# Nanobody mutations against futalosine hydrolase

The target is futalosine hydrolase from the Terrabacteria group: MNLLVVTAVQAELDALGVDGLVGGVGPVAAAVSTAMALGSGTYDLVLSTGLAGGFAGRAPIGSIVVADTVRWADLGADTDEGFLDLAGLGLAGGDVLASPGGRWVTDALDLPVLTGEILTLSTMTGTDRRGAELASVHPSAVAEAMEGYGVAWAAQAAGVPWAELRAISNLVGRRDRSAWNIPLAFESLRTAVAALVRATVDS

The starting nanobody, numbered sequentially along its chain: DVQLQASGGGSVQAGGSLRLSCVASQNIRSFFITGWYRQVPGSQRERVALIFADETGYAGSVEGRFTISRDNAKNSIYLQMNNLKPEDSAVYYCRAVDRKAYWGQGTQVTVSS

Predicted structure:
């Protein structure tokens, strides 16, 4: 199985030690870079991967999460009565994508993983108030990051299955870098992605 | 062990149609990916059409002309190939992937101008 591994930045790809694509930060760069790679190569599965923020009580620091769904959670309208997603605006859906590859990834890892919704945001959460709002509106969300929807959309448009796998480096909320554990998250991520790459050689 | 039996290849003129069939020795819904790949001598195998979960995906070069389908009762996948072009000439392989990858035997498709 030919796997396209996509990370946002070179530091993430270097930490994994595997062949892959540095797709850029945010859903737009990730979508464009992934679409171009899929247009020029033959791939069977696209993996969006890297670090993420975990929702408190749902995904602790150091854990691995695999998306059941990916949601572009800040695509909509911010109003005095709250956030309106595409459905709330009366627009056609598509801000939530079910992962066709998530179950295969979870089974292939043979490791403890958490599953749920991974949010894609263009503005990462840096306040406890915003973190609590997102957790309340999205009770199935386990993590937030910036690229997953972009990679997922590009893969879907190319007719290739996709998955998102993240290692949790910090909890969603107030930006307190002293509570982050990037080295632990990279260690977890490298272990998980190495196991997945071995499974793709056998498949 | 899973066995895949591909059939339906042949020779046609450009603009013609063929239907490929692949029969699996076990439940076709148990696989993560099932689909068709093709290979021209001296090139890598390329993806043609996939079924994954309840979705389908096509290579850009065949979209709109080829249709992949699945019959769970017969443990089979099919590739309906319409409006065939000389560049569609290749050996076509069916594939199934779960924990392991399984390949069918190739079936030759030849499209003459």
């Amino acid at each position: 199985m030919n796997l396209l591994v996509v990370t946002a930045v070179q530091a993430e790809l270097d930490a994994l030690g595997v062949d892959g694509l540095v797709g850029g930060v945010g859903p737009v760069a990730a979508a464009v870079s992934t679409a171009m790679a899929l247009g020029s190569g033959t791939y069977d599965l696209v993996l969006s991967t890297g670090l993420a923020g975990g929702f408190a009580g749902r995904a602790p620091i150091g854990s691995i999460v695999v998306a059941d769904t990916v949601r572009w959670a800040d695509l909509g309208a911010d109003t005095d009565e709250g956030f309106l997603d595409l459905a709330g605006l009366g627009l056609a859906g598509g801000d939530v994508l079910a992962s066709p590859g998530g179950r295969w990834v979870t089974d292939a890892l043979d490791l403890p993983v958490l599953t749920g919704e991974i949010l894609t945001l263009s503005t990462m959460t840096g306040t406890d108030r915003r973190g609590a709002e997102l957790a309340s509106v999205h009770p199935s969300a386990v993590a937030e990051a910036m690229e997953g929807y972009g990679v997922a959309w590009a893969a879907q448009a190319a007719g290739v299955p996709w998955a998102e796998l993240r290692a949790i480096s910090n909890l969603v909320g107030r930006r307190d870098r002293s509570a982050w554990n990037i080295p632990l998250a990279f260690e977890s991520l490298r272990t998980a992605v190495a196991a997945l790459v071995r499974a793709t050689v056998d498949s | 062990d899973v066995q895949l039996q591909a059939s339906g290849g042949g020779s046609v003129q450009a603009g013609g149609s063929l239907r490929l069939s692949c029969v699996a020795s076990q439940n076709i819904r148990s696989f993560f990916i099932t689909g068709w790949y093709r290979q021209v001598p001296g090139s890598q195998r390329e993806r043609v059409a996939l079924i994954f979960a309840d979705e389908t995906g096509y290579a850009g070069s065949v979209e709109g002309r080829f249709t992949i389908s699945r019959d769970n009762a017969k443990n089979s996948i099919y590739l309906q190939m319409n409006n065939l072009k000389p560049e569609d000439s290749a050996v076509y392989y069916c594939r199934a992937v779960d924990r392991k990858a399984y390949w069918g035997q190739g079936t030759q498709v030849t499209v003459s101008s």

All structures and effects here are computed rather than measured, each effect coming from a comparison of predicted interfaces.

1. The starting design is the first template. L50M replaces its CDR2 residue Leu50, which only grazes the target's Gly159 and Pro161. How would you characterise the impact on the modelled bound state? It is stabilised, and the variant becomes the template. Met50 rests against the target's Asp44 and Pro161, probably because its unbranched, flexible side chain reaches surface that leucine cannot.

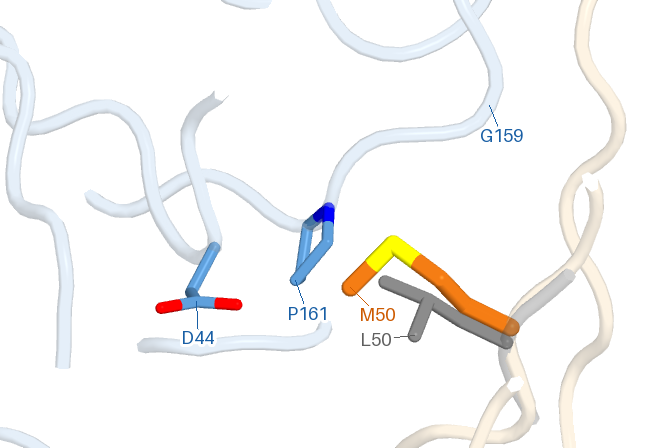
L50M beside the target's Asp44, Gly159 and Pro161, with the old side chain gray, the new one orange and target residues blue. Throughout, dashed lines are the polar contacts of just the one model drawn; the text follows the consensus of the predictions, so the two can differ.

2. D98G removes the side chain of Asp98, a CDR3 residue hydrogen-bonded to the target's Trp104. For predicted binding, is this an upgrade or a downgrade? A large downgrade. The variant cannot be placed reliably on the target. Glycine may both forfeit the hydrogen bond and leave the loop too flexible.

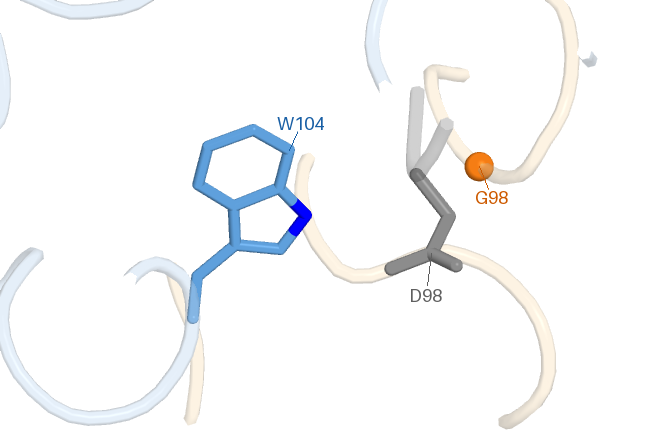
D98G with the target's Trp104.

3. V97Y puts tyrosine in place of CDR3's Val97, which lies against the target's Met1 and Asp44. What does this do to predicted affinity? It lowers it sharply, and no dependable binding arrangement emerges. A plausible reading is that a space suited to compact valine cannot take an aromatic ring.

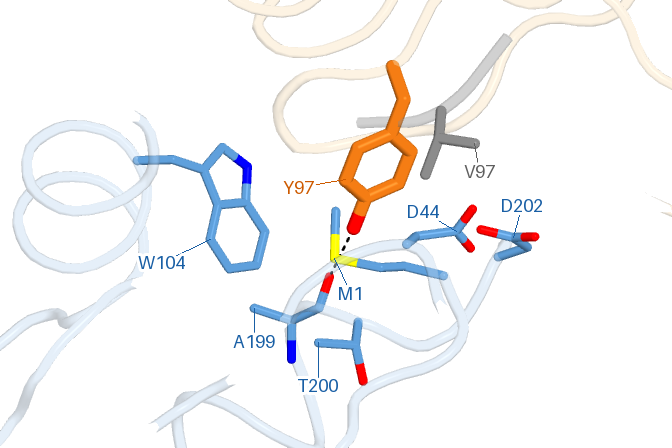
V97Y among the target's Met1, Asp44, Trp104 and Asp202.

4. This round combines F32Y, F52Y and R95K. Phe32 in CDR1 touches the target's Met1, Gly101, Trp104 and Pro161. Phe52 in CDR2 covers the target's Pro100, Gly159, Val160 and Pro161, while Arg95 in CDR3 forms a salt bridge with the target's Asp44. Do the mutations weaken or strengthen predicted binding? They weaken it greatly, leaving the docking uncertain. The new hydroxyls may be hard to bury, and lysine has a shorter reach than arginine, but this round cannot separate those effects.

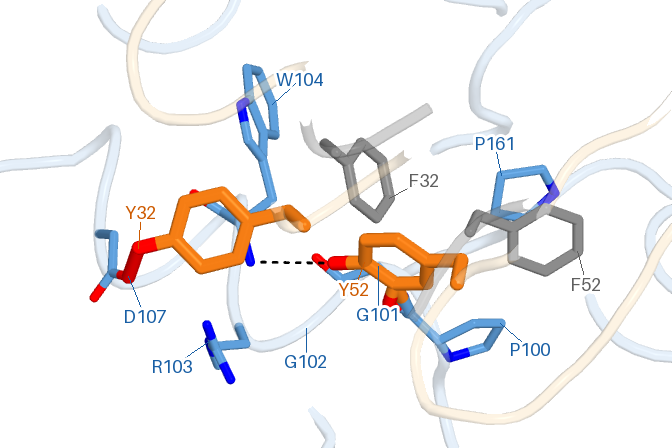
F32Y and F52Y near the target's Pro100, Gly101, Trp104 and Pro161.

5. F32I alone exchanges the ring lying against the target's Met1, Gly101, Trp104 and Pro161 for a smaller, branched side chain. How does the modelled bound state respond? It is strongly destabilised, with no trustworthy placement of the nanobody. This template seems to depend on the broad contact that Phe32 supplies.

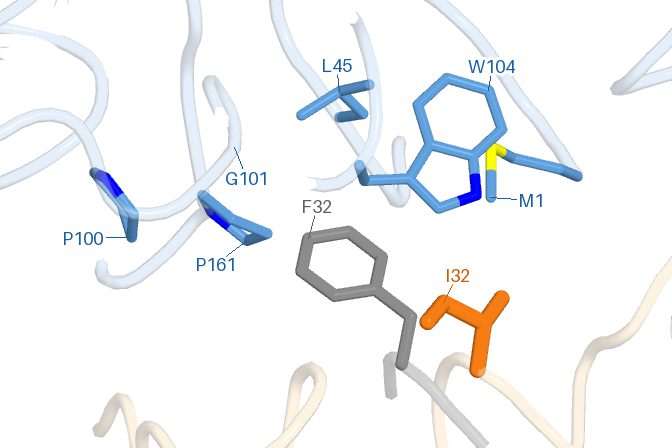
F32I with the target's Met1, Gly101, Trp104 and Pro161.

6. F32Y alone keeps that ring, which faces the same target residues, and adds a hydroxyl. Is the variant a predicted upgrade or downgrade? A steep downgrade, again without a settled binding position. The hydroxyl probably crowds the site or lacks a polar partner. This mutation would be enough to account for round 4, so the effects of F52Y and R95K remain unknown.

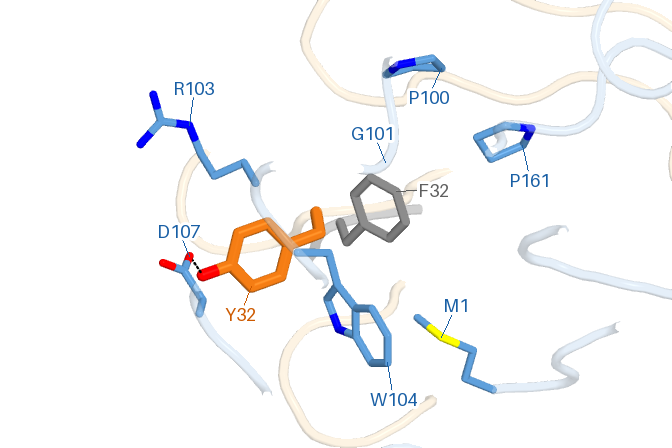
F32Y near the target's Met1, Gly101, Trp104 and Pro161.

7. F32I now comes with G57F and R99K. Phe32 has the contacts described above, Gly57 in CDR2 just brushes the target's Gly159, and Arg99 in CDR3 leans on the target's Ala199. What happens to predicted affinity? It rises, and all three mutations enter the template. Ile32 retains the target's Met1 and Trp104, Phe57 spreads over its Pro100, Gly159, Val160 and Pro161, and Lys99 lightly meets its Thr200, Val201 and Asp202. Other binder residues adjust: Phe52 leaves Gly159 and Val160 and gains Leu45, Ile33 trades Pro161 for Met1, and framework Arg47 gains a hydrogen bond to the Gly159 backbone. The new ring at 57 may compensate for the one lost at 32, though neither G57F nor R99K is tested alone.

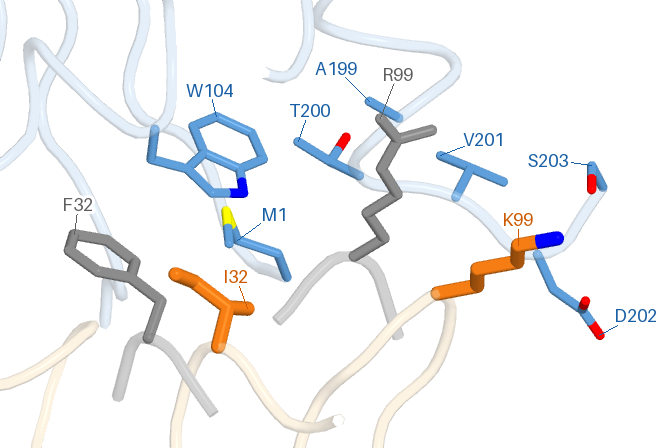
F32I and R99K with the target's Met1, Trp104 and residues Ala199 to Ser203.

8. M50I places isoleucine where the binder's Met50 meets the target's Pro161. Is binding predicted to weaken or strengthen? It weakens considerably. Ile50 still touches Pro161, so the contacts do not explain the loss. Methionine is now favored over both leucine and isoleucine, which suggests that branched side chains fit poorly here.

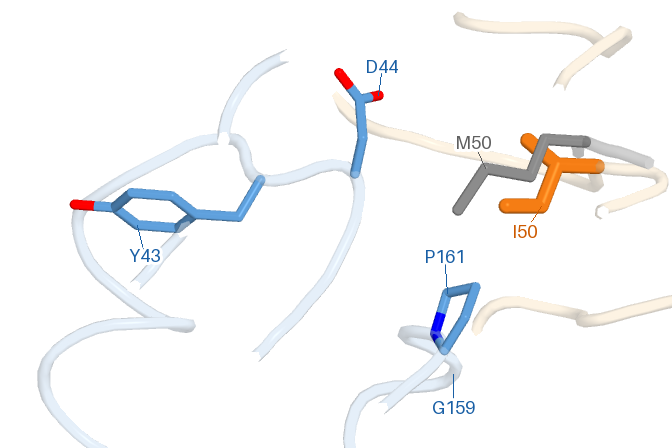
M50I beside the target's Tyr43, Asp44, Gly159 and Pro161.

9. I32L, I33F and E55L arrive together. In CDR1, Ile32 contacts the target's Met1 and Trp104, and Ile33 its Met1 and Asp44; in CDR2, Glu55 lies against the target's Pro100. How would you describe the effect on the modelled bound state? It is severely destabilised, and the nanobody has no convincing position. Reshaping two neighbours around the target's Met1 may spoil the fit, but no single mutation can be blamed.

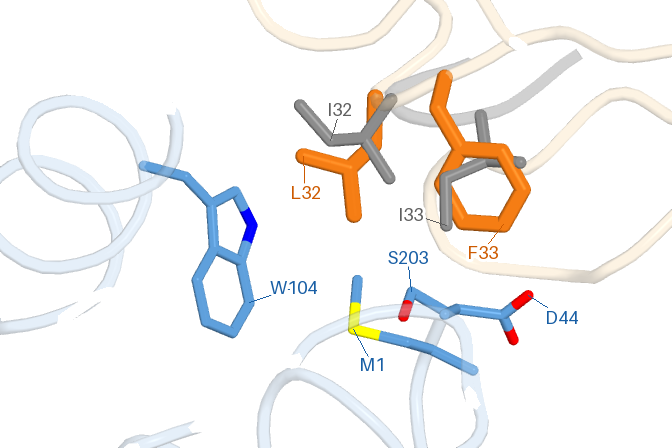
I32L and I33F with the target's Met1, Asp44, Trp104 and Ser203.

10. K100R changes the binder's Lys100, in CDR3 and in contact with the target's Asp202. Is this an upgrade or a downgrade for predicted binding? Neither; it is a sideways move, and Lys100 stays. Arg100 keeps the contact and adds a salt bridge to Asp202. So near the target's chain end, mobility and competing water may leave such a bridge worth little.

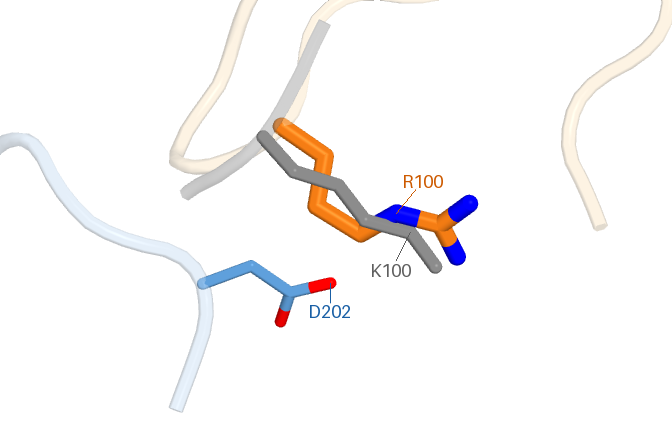
K100R with the target's Asp202.

11. I32P puts proline into CDR1, where Ile32 sits against the target's Met1 and Trp104. What does it do to expected affinity? It lowers it a great deal. Pro32 loses Met1 and scarcely reaches Trp104. Its ring folds back onto the backbone, so it probably offers too little nonpolar surface and may distort the loop.

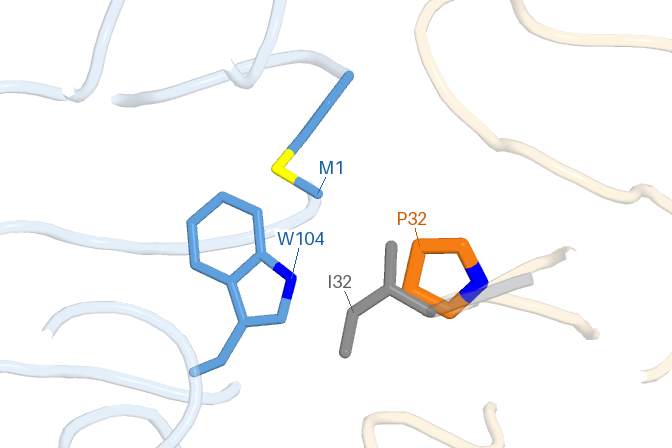
I32P with the target's Met1 and Trp104.

12. A101E adds a negative charge at CDR3's Ala101, which has no consistent target contact in this template. Does it weaken or strengthen predicted binding? It strengthens it, and Glu101 joins the template. The glutamate makes no lasting contact either, so the interface offers no direct explanation. An effect on the loop's shape is possible.

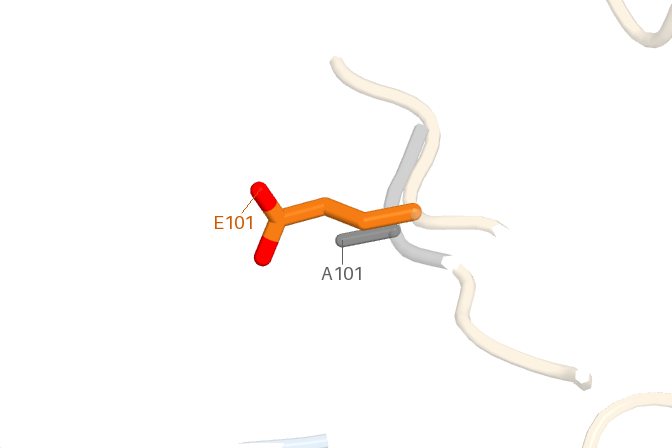
A101E, with no target residue close enough to be drawn.

13. F57H substitutes histidine for the CDR2 ring covering the target's Pro100, Gly159, Val160 and Pro161. What is the impact on the modelled bound state? It is heavily destabilised. His57 keeps the other contacts but loses Val160, and a backbone hydrogen bond between the binder's Lys99 and the target's Asp202 also disappears. A smaller, more polar ring probably suits this nonpolar patch less well, which supports a role for Phe57 in round 7.

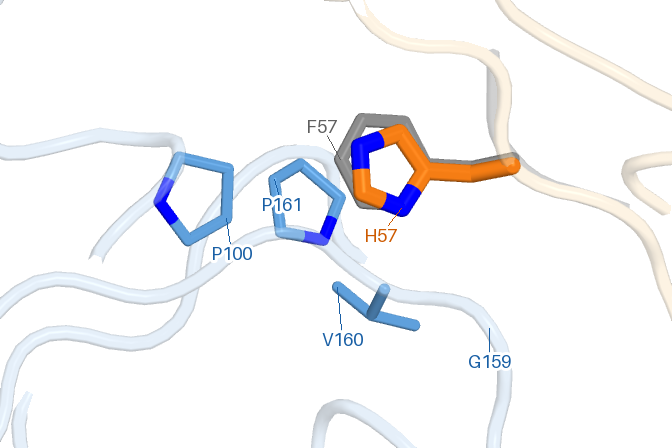
F57H over the target's Pro100, Gly159, Val160 and Pro161.

14. This round makes F52I, E55K and R95G. The binder's Phe52 touches the target's Leu45, Gly101, Trp104 and Pro161, its Glu55 touches Pro100, and its Arg95 pairs with Asp44. Is the variant an upgrade or a downgrade in predicted binding? A major downgrade, with no credible docked structure. Losing a central ring, reversing a charge and removing a salt bridge could each contribute, and their shares are unknown.

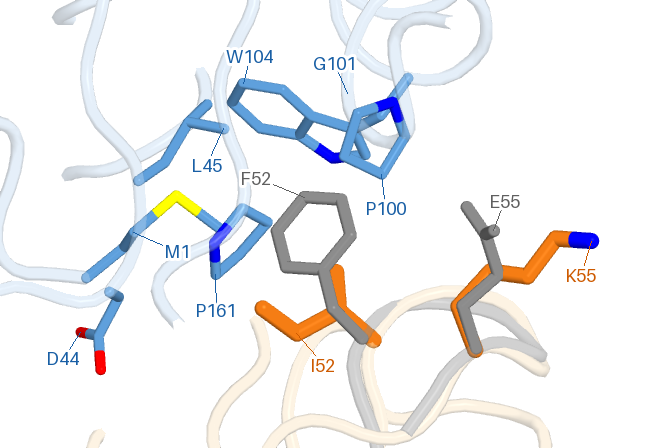
F52I and E55K laid onto the template's pose, near the target's Leu45, Pro100, Gly101, Trp104 and Pro161.

15. E55D shortens the binder's Glu55, which rests on the target's Pro100, while keeping its charge. What does this do to predicted affinity? It leaves it essentially unchanged, and the template keeps Glu55. Asp55 only skims Pro100, suggesting that this contact contributes little.

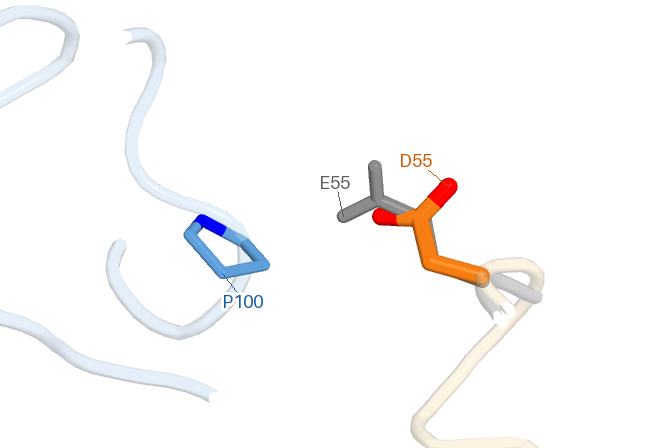
E55D with the target's Pro100.

16. R95N puts a short, neutral amide in place of the CDR3 arginine that pairs with the target's Asp44. Is predicted binding weakened or strengthened? It is greatly weakened. Asn95 makes no persistent target contact. The binder's Arg47 takes over the salt bridge and bonds to the backbone of the target's Tyr43, but gives up its hydrogen bonds to the Ala158 and Gly159 backbone, while the binder's Met50 loses Asp44. One arginine apparently cannot do the work of both.

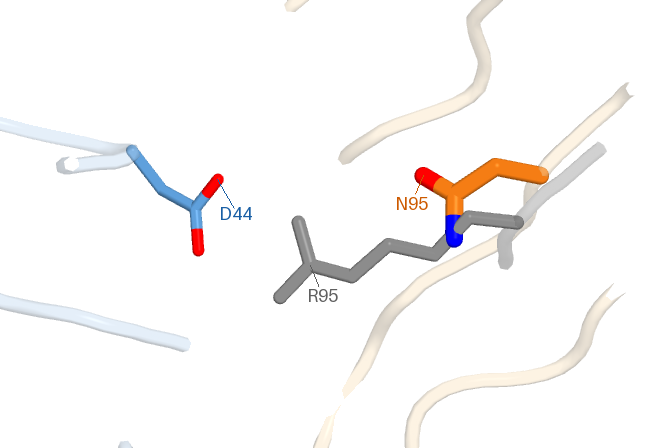
R95N with the target's Asp44.

The best design overall is the template from round 12, carrying F32I, L50M, G57F, R99K and A101E. It is predicted to bind far better than the starting nanobody, and its interface is modelled with confidence.

Its sequence: DVQLQASGGGSVQAGGSLRLSCVASQNIRSFIITGWYRQVPGSQRERVAMIFADETFYAGSVEGRFTISRDNAKNSIYLQMNNLKPEDSAVYYCRAVDKKEYWGQGTQVTVSS

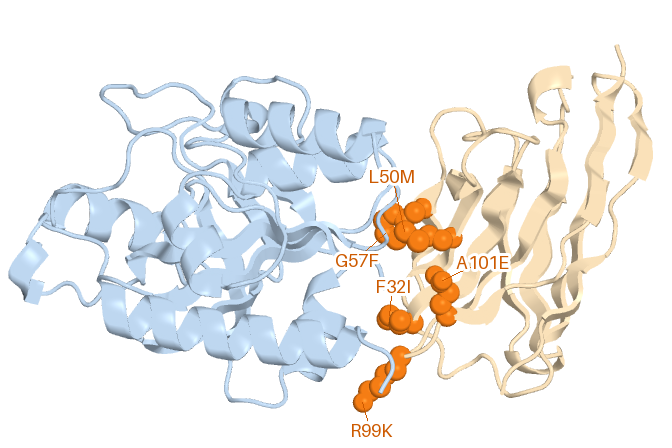
The final complex, with the target pale blue, the binder pale orange and side chains that differ from the start as orange spheres.

For this target, the predictions favor nonpolar coverage of two adjoining patches. The loop residues Pro100, Gly159, Val160 and Pro161 suit phenylalanine at binder position 57, with flexible methionine at 50 alongside. The patch formed by Met1, Leu45 and the helical Gly101 and Trp104 is covered by the binder's Phe52, Ile32, Ile33 and Val97. Isoleucine at 32 is favored only in company with G57F and R99K.

Among polar contacts, the predictions favor a long, positive arginine at binder position 95 for the target's Asp44, leaving the binder's Arg47 free to bond to the backbone of the target's Ala158 and Gly159. They also favor keeping aspartate at binder position 98 and, for unclear reasons, glutamate at 101. The binder's edge is more tolerant, accepting either acid at 55 and either lysine or arginine at 100.

The modelled results argue against tyrosine or proline at binder position 32, isoleucine at 50, histidine at 57, asparagine at 95, tyrosine at 97 and glycine at 98.